# Editing a nanobody against a thioredoxin-like fold protein

The target is a thioredoxin-like fold domain-containing protein from a Gammaproteobacteria bacterium.

Target sequence: MRIKVEIFSAPNCNICGKAVDVLKKLCNEIGDEAGDQKITWRRVNVVEEIDLAVSLGIISTPSIVIDNKLVFSGLPSTSKLREVLLERLDNN

Starting nanobody, numbered sequentially along the chain: QVQLVETGGGLVQPGGSLRLSCTASGFTFTIALMTWYRQAPGKQRELVAVILSSTGRTNYTDSVRGRFTISRDNTKNMVYLQMNSLKPEDTAVYYCNVNMADSWGQGTQVTVSS

In silico complex, binder last:
């Protein structure tokens, strides 16, 4: 099934742009191999989505939420993020 | 550069009250999302309350709802946390934060003990 990835960002987050670029690149690579409809992603602005951020327990930005659960606070290594995404696809 | 200074912590008996203050600078306060977090010994930092400075809209984690009130004064660039009906489990270092950024002050210690 489809994996939903959300990257939570904020206006004063210096590394959030890089984090979005890393996620975008990984999702494109995985889409080329497994199919585009298997994974979706979006950027979420915490200032515009305060109730969602509270419900997920966002500690800092960037944060990566996968299928409505907070998985990373901060930007993990590209290899760690890829590993987690591929595991989710294999288990589905 | 964002700077955050928390004050108002202390030792208080169960059932007591404290008011925390946060002075924040280095950003446009009136459009910011201001938050309070807390971290107890041996635990992860957790969200307590949020306020959107532009509208005054708030939200709280369930464990403090009805006991804690977050507020702001846009003219003084201040955020407050009024803590009532304090419990030993509220013992922690309390931190304020802007836009959930990974930039932290020293925090202020709150100890609830008889």
């Amino acid at each position: 099934m489809r994996i939903k990835v959300e990257i939570f960002s904020a206006p004063n987050c210096n590394i959030c742009g890089k984090a979005v670029d890393v996620l975008k690149k990984l999702c494109n690579e995985i889409g080329d191999e497994a199919g585009d409809q298997k994974i979706t992603w979006r950027r979420v602005n915490v200032v515009e989505e305060i109730d969602l951020a509270v419900s997920l327990g966002i500690i800092s930005t960037p944060s990566i939420v996968i299928d409505n659960k907070l998985v990373f606070s901060g930007l993990p290594s590209t290899s760690k993020l890829r590993e987690v995404l591929l595991e989710r696809l294999d288990n589905n | 550069q964002v700077q955050l200074v928390e004050t108002g912590g202390g030792l208080v008996q169960p059932g007591g009250s404290l008011r925390l203050s946060c002075t924040a600078s280095g950003f446009t306060f009136t459009i910011a999302l201001m938050t309070w977090y807390r971290q107890a010994p041996g635990k992860q930092r957790e969200l307590v309350a949020v306020i959107l400075s532009s509208t005054g809209r708030t939200n709280y984690t369930d464990s403090v709802r009805g006991r804690f009130t977050i507020s702001r004064d846009n003219t003084k660039n201040m955020v407050y946390l009024q803590m009532n009906s304090l419990k030993p489990e509220d013992t922690a270092v309390y931190y304020c934060n802007v836009n959930m950024a990974d930039s932290w002050g020293q925090g202020t210690q709150v100890t609830v003990s008889s």

Nothing here was measured in a lab: the structures and all effects on binding are a model's predictions.

## Round 1: M34L and M100F

With M34L in CDR1 and M100F in CDR3, the design ranks worse, so the starting nanobody remains the current lead. Its Met100 rests against the target's Val46, Ile58 and Ser60 and hydrogen-bonds through its backbone to Thr61, while its Met34 makes no steady contact. The variant cannot be placed reliably on the target. A rigid ring may fit these surroundings less easily than flexible methionine, but either edit could be responsible.

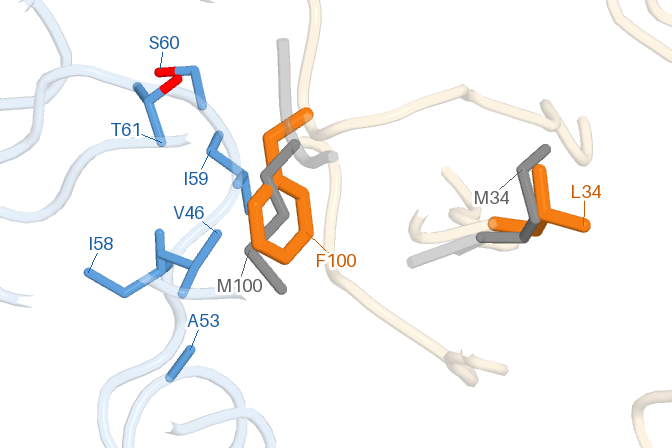
M100F and M34L with target residues including Val46, Ile58, Ser60 and Thr61, showing old side chains in gray, new ones in orange and the target's residues in blue. In every panel, a dashed line is a polar contact in that particular model; the text counts only contacts that most of the models share.

## Round 2: N59H and A101H

N59H in CDR2 and A101H in CDR3 leave predicted affinity about the same. Like the asparagine it replaces, His59 hydrogen-bonds to the target's Asp51 and leans on Val54. Binder position 101 trades a faint contact with the target's Ser60 for equally faint ones with Pro11, Asn12 and Cys13, and the binder's Leu33 loses touch with target Val46. Neither edit is kept.

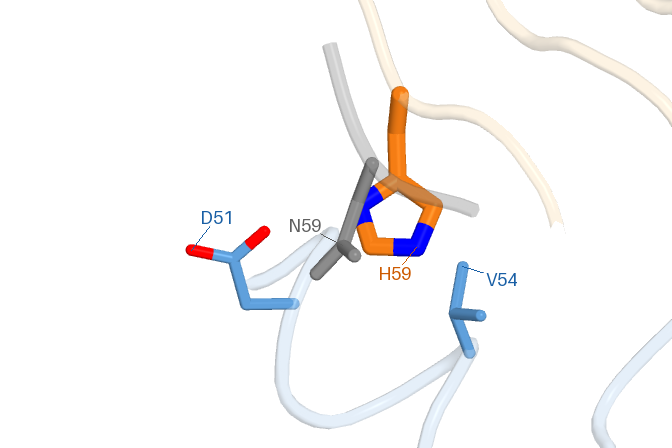
N59H beside the target's Asp51 and Val54.

## Round 3: L33W and M100F

Pairing L33W in CDR1 with M100F is predicted to improve binding, and this design becomes the current lead. Leu33 lay against the target's Val46 and Ile50. Trp33 instead meets Pro11 and Val47 and hydrogen-bonds to the Pro11 backbone, a job suited to tryptophan's broad ring and its NH group. Phe100 keeps the backbone-to-backbone hydrogen bond with the target's Thr61 and nestles among Ala10, Val46, Val47, Ser60 and Thr61.

The whole nanobody shifts. Its Arg57 switches salt bridge partners from the target's Asp51 to Glu48, and its Asn59 lets go of Asp51. In the framework, Leu47 moves from target Val54 to Ile50, and Glu46 takes up the contact with Val54. Since M100F was also part of round 1's loss, its value seems to depend on the residues that accompany it.

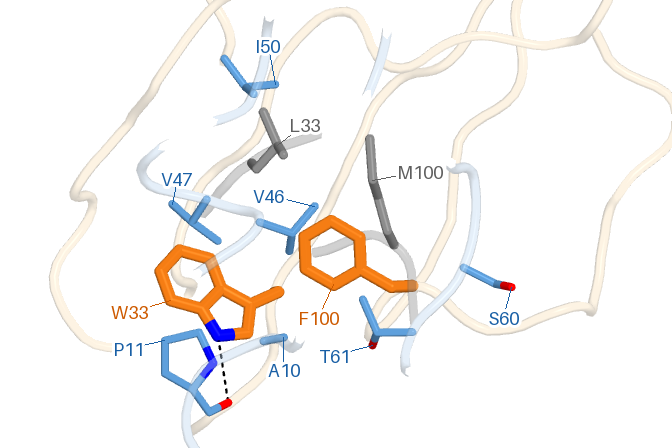
L33W and M100F among the target's Ala10, Pro11, Val46, Val47, Ile50, Ser60 and Thr61.

## Round 4: R57L and F100W

R57L in CDR2 together with F100W brings a large predicted loss, and both are dropped. No trustworthy pose emerges. Leucine cannot reproduce Arg57's salt bridge with the target's Glu48, and tryptophan may be too bulky for the space Phe100 fills between the target's loops. This pair alone cannot tell those explanations apart.

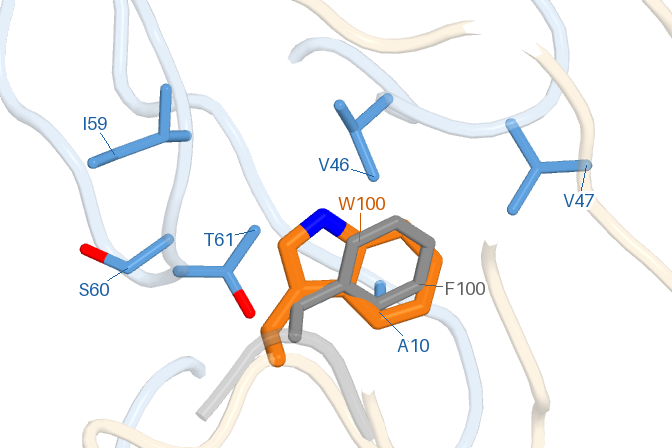
F100W laid onto the earlier design's pose, near the target's Ala10, Val46, Val47, Ser60 and Thr61.

## Round 5: V50L and R57N

The CDR2 edits V50L and R57N rank far worse, leaving the current lead in place. The binder's Val50 only grazes the target's Val47 and Ile50, and the differently branched leucine might crowd them. Asparagine at 57 also gives up the charge pairing with target Glu48. The model finds no convincing arrangement for the complex, so both ideas remain inferences.

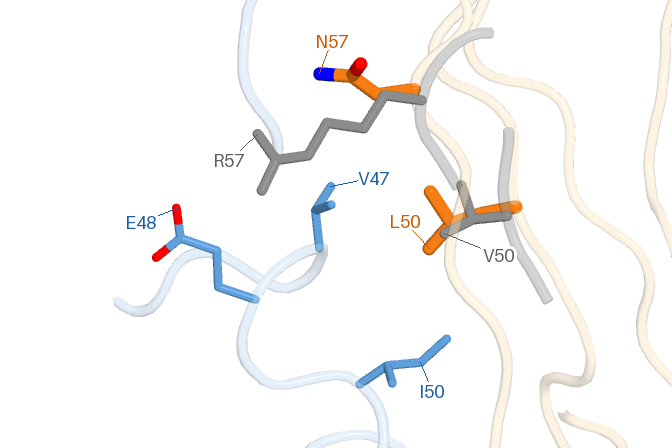
V50L and R57N with the target's Val47, Glu48 and Ile50.

## Round 6: W33I and F100H

Predicted affinity is far lower with W33I and F100H, which are discarded. The variant has no dependable binding pose, and both aromatics from round 3 have changed. Isoleucine has no side-chain donor for the backbone of the target's Pro11, while histidine puts a smaller, more polar ring against the greasy Val46 and Val47.

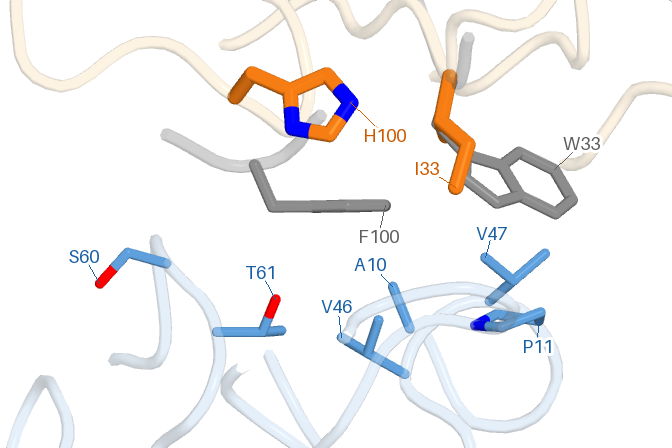
W33I and F100H laid onto the earlier design's pose, near the target's Ala10, Pro11, Val46, Val47 and Thr61.

## Round 7: N59H and F100H

Combining N59H with F100H is predicted to impair binding severely, and the current lead stands. Trp33 is intact this time, yet the model still cannot settle on a pose. Suspicion falls on losing Phe100's hydrophobic contacts. However, the binder's Asn59 now hydrogen-bonds to the backbone of target Val47, so histidine there may be less harmless than it appeared in round 2.

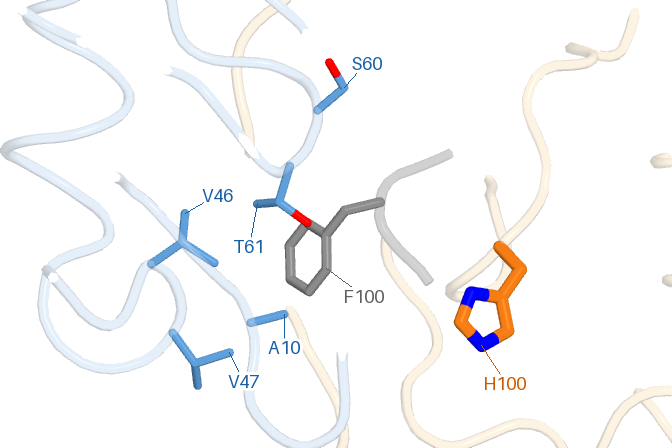
F100H laid onto the earlier design's pose, with the target's Ala10, Val46, Val47, Ser60 and Thr61.

## Round 8: M34L and R57Y

M34L and R57Y yield a predicted gain, and both carry forward in the current lead. Tyr57 gives up arginine's salt bridge with the target's Glu48 and lies against Val47, whose nonpolar side chain suits an aromatic face. Binder position 34 has no steady target contact as either methionine or leucine, so any effect there is probably indirect. The gain belongs to the pair, and it shows that the salt bridge is dispensable in the model.

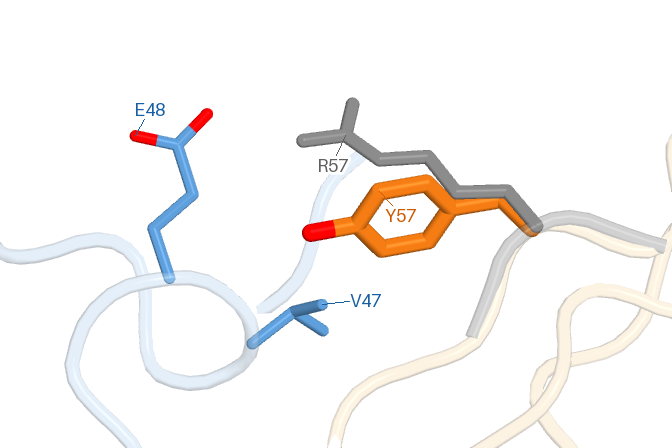
R57Y next to the target's Val47 and Glu48.

## Round 9: W33R and Y57D

A design carrying W33R and Y57D ranks far worse and is set aside. Its placement on the target is uncertain. Arginine can donate hydrogen bonds but is probably a poor substitute for Trp33's ring against the target's Pro11 and Val47. Aspartate at 57 removes another ring from Val47 and may be repelled by the nearby Glu48.

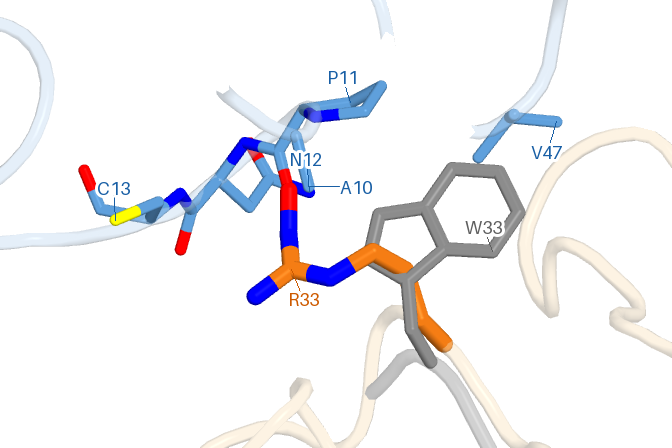
W33R with the target's Ala10, Pro11, Asn12, Cys13 and Val47.

## Round 10: W33I and N99S

W33I returns alongside the CDR3 edit N99S, and predicted affinity falls steeply. Neither is retained. Even with Phe100 present, no credible pose is found. The binder's Asn99 only brushes the target's Thr61, so losing Trp33's hold on Pro11 and Val47 is the likelier cause, though Asn99 could help shape its own loop.

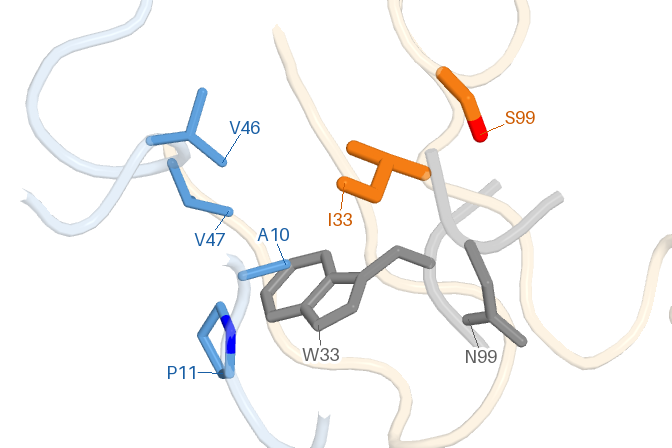
W33I and N99S with the target's Ala10, Pro11, Val46 and Val47.

## Round 11: A32E and L52G

With A32E in CDR1 and L52G in CDR2, predicted affinity is higher, and the current lead takes on both. Ala32 had no steady contact, whereas the longer Glu32 reaches the target's Asn12, resting against it and forming a hydrogen bond. A carboxylate is a natural acceptor for asparagine's amide. Neither leucine nor glycine at binder position 52 steadily touches the target. The new bond is the visible explanation, but a more flexible CDR2 could also contribute.

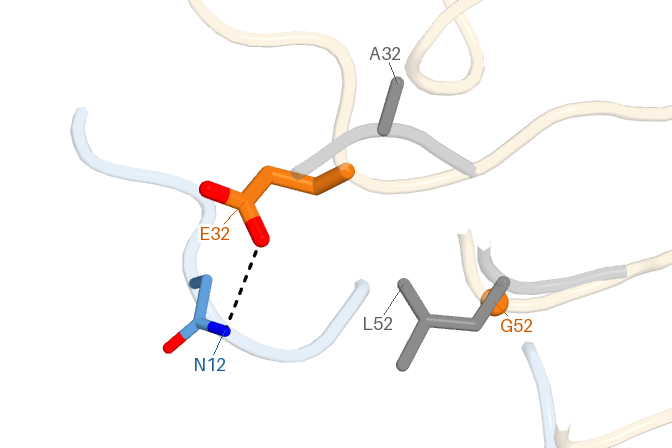
A32E and L52G with the target's Asn12.

## Round 12: Y57V and A101M

Y57V and A101M make little difference to the ranking and are not adopted. Val57 loses tyrosine's contact with the target's Val47, and Met101 skims target Ser60 just as alanine did. Elsewhere, the binder's Trp104 gains a contact with target Ile59. Either these changes offset each other or the Tyr57 contact is worth little here.

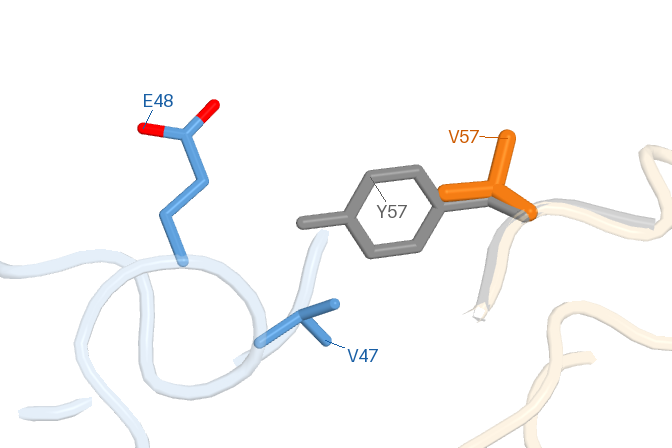
Y57V near the target's Val47 and Glu48.

## Round 13: A101M and D102N

Predicted binding holds roughly steady under A101M and D102N, so the current lead is unchanged. Both CDR3 positions have only a glancing contact with the target's Ser60, before and after. Extra bulk at 101 and a lost charge at 102 seem to matter little at this edge of the interface.

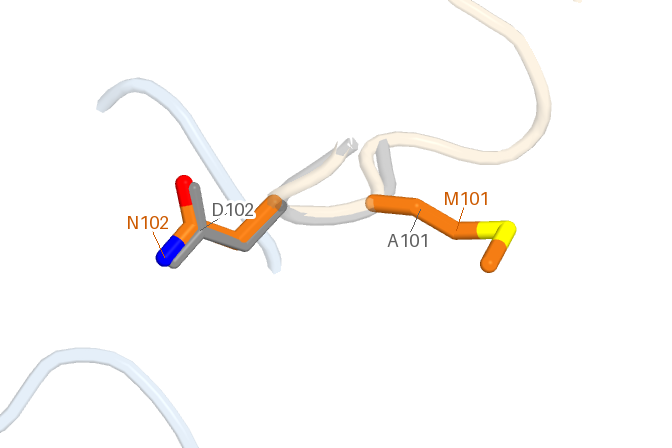
A101M and D102N, with no target residue close enough to be drawn.

## Round 14: Y57R and D102E

Y57R with D102E ranks about level with the current lead, which stays. Arg57 restores the salt bridge to the target's Glu48 at the cost of the Val47 contact, and the longer Glu102 hydrogen-bonds to target Ser60. These polar contacts bring no net predicted benefit, perhaps because water competes for the same groups. The tie is another reason not to credit tyrosine alone for round 8.

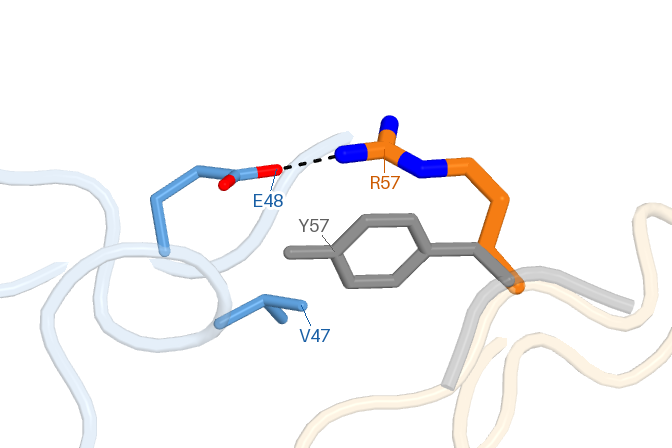
Y57R alongside the target's Val47 and Glu48.

## Round 15: F100H and A101H

The neighboring edits F100H and A101H produce a large predicted loss and are rejected. The model cannot position this variant with any certainty. Ala101 is peripheral and has accepted other side chains, including histidine in the earlier pose. F100H has now lost heavily with each of three partners, suggesting that the patch around the target's Ala10, Val46 and Val47 disfavors a polar ring.

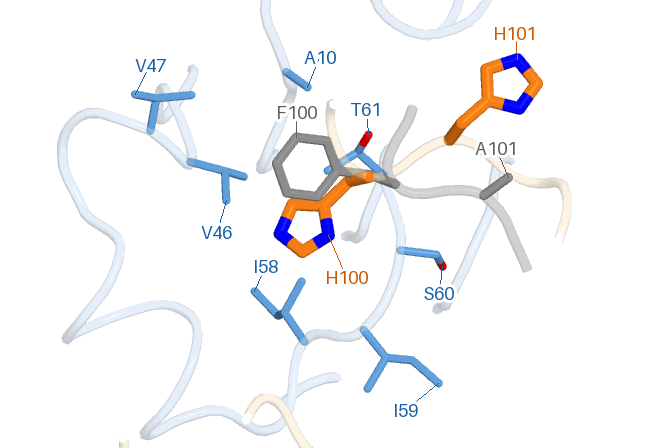
F100H and A101H with target residues including Ala10, Val46, Val47, Ser60 and Thr61.

## Round 16: E32D and V50I

E32D and V50I have no clear effect on predicted affinity, and neither carries forward. The shorter Asp32 loses the hydrogen bond to the target's Asn12 and is left just within reach of it. At binder position 50, isoleucine keeps valine's contact with target Val47, firm in the current lead, and extends to target Ile50. A small loss and a small gain may cancel. Isoleucine also shares valine's branching close to the backbone, which the leucine of round 5 lacks.

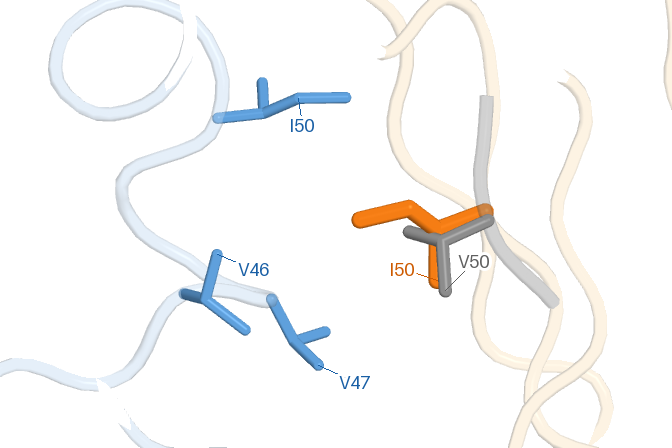
V50I beside the target's Val46, Val47 and Ile50.

## Round 17: Y57N and A101S

The ranking hardly moves with Y57N and A101S, so the current lead holds. Asn57 makes no steady contact where tyrosine met the target's Val47, and Ser101 lightly touches target Ile59 and Ser60. Tolerance of Asn57 here points toward V50L as the trouble in round 5, although the surrounding sequence has since changed.

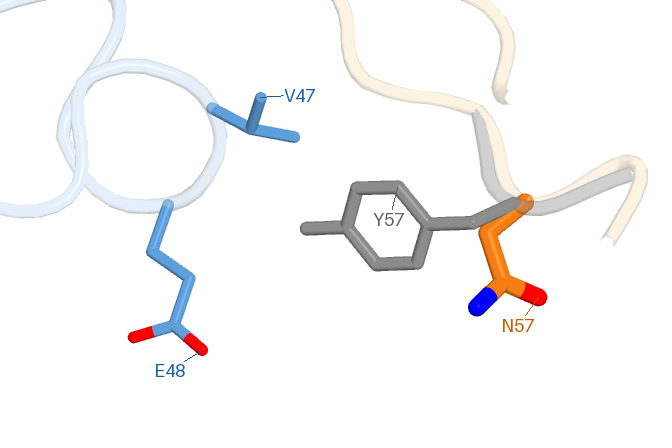
Y57N near the target's Val47 and Glu48.

## Round 18: Y57V and D102N

Y57V plus D102N gives neither a predicted gain nor a loss, and both are left behind. Val57 again falls short of the target's Val47, while Asn102 stays at the fringe of target Ser60. With no compensating contact appearing this time, the ring at binder position 57 looks optional.

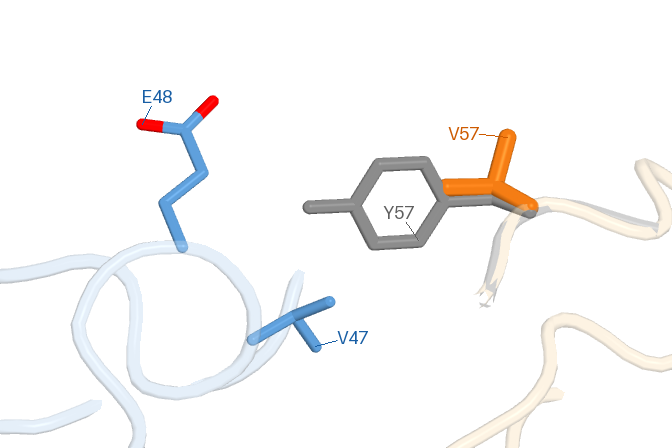
Y57V with the target's Val47 and Glu48.

## Round 19: W33S and F100L

W33S and F100L are predicted to weaken binding greatly, and the current lead is retained. The complex no longer has a well-defined pose. Serine is probably too small to cover the target's Pro11 and Val47. Leucine stays hydrophobic but lacks the flat ring that Phe100 sets among the target's Ala10, Val46 and Val47. Their separate costs are unknown.

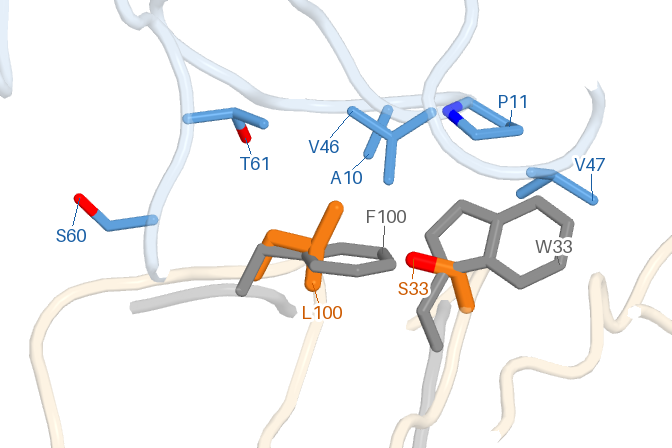
W33S and F100L among the target's Ala10, Pro11, Val46, Val47, Ser60 and Thr61.

## What this target wants from a binder

The best design is the one from round 11, carrying A32E, L33W, M34L, L52G, R57Y and M100F. It ranks far better than the start, and its interface is predicted with confidence.

Final sequence: QVQLVETGGGLVQPGGSLRLSCTASGFTFTIEWLTWYRQAPGKQRELVAVIGSSTGYTNYTDSVRGRFTISRDNTKNMVYLQMNSLKPEDTAVYYCNVNFADSWGQGTQVTVSS

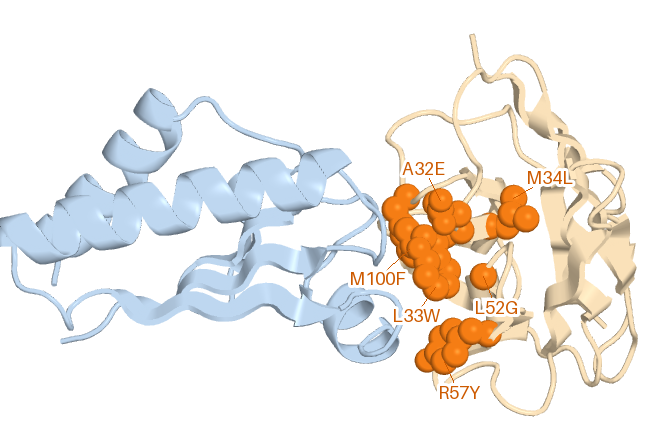
The final complex, with the target in pale blue, the binder in pale orange and side chains that differ from the start as orange spheres.

Above all, the predictions favor two aromatics against the target's loops. Trp33 covers Pro11 and Val47 and hydrogen-bonds to the Pro11 backbone. Phe100 fills the patch around Ala10, Val46 and Val47 while pairing its backbone with Thr61. Once these were in place, every variant replacing either ranked far worse, though always with a second edit present.

Around that core, the predictions favor valine or isoleucine at binder position 50, against target Val47. Glutamate at 32 reaches target Asn12, though aspartate ties when paired with V50I. Asn59, which bonds to the backbone of target Val47, is worth keeping, as are Leu34 and Gly52, which arrived with predicted gains that their contacts do not explain.

The unedited framework supplies the rest of the modelled interface. The binder's Tyr37 lies against target Ile59 and bonds to its backbone. On the target's helix, Ile50 meets the binder's Leu47 and Thr61, and Val54 meets its Glu46. Target Asp51 forms a salt bridge with the binder's Arg65 and a backbone hydrogen bond with its Asp62, despite the like charge of that aspartate.

Binder positions 57, 101 and 102 offer the most freedom, with tyrosine, arginine, valine and asparagine all ranking similarly at 57 in the final background. The predictions argue against smaller or charged residues at 33 and against histidine at 100. More tentatively, they disfavor tryptophan or leucine at 100, leucine at 50, and leucine or aspartate at 57, each of which appeared only beside another suspect edit.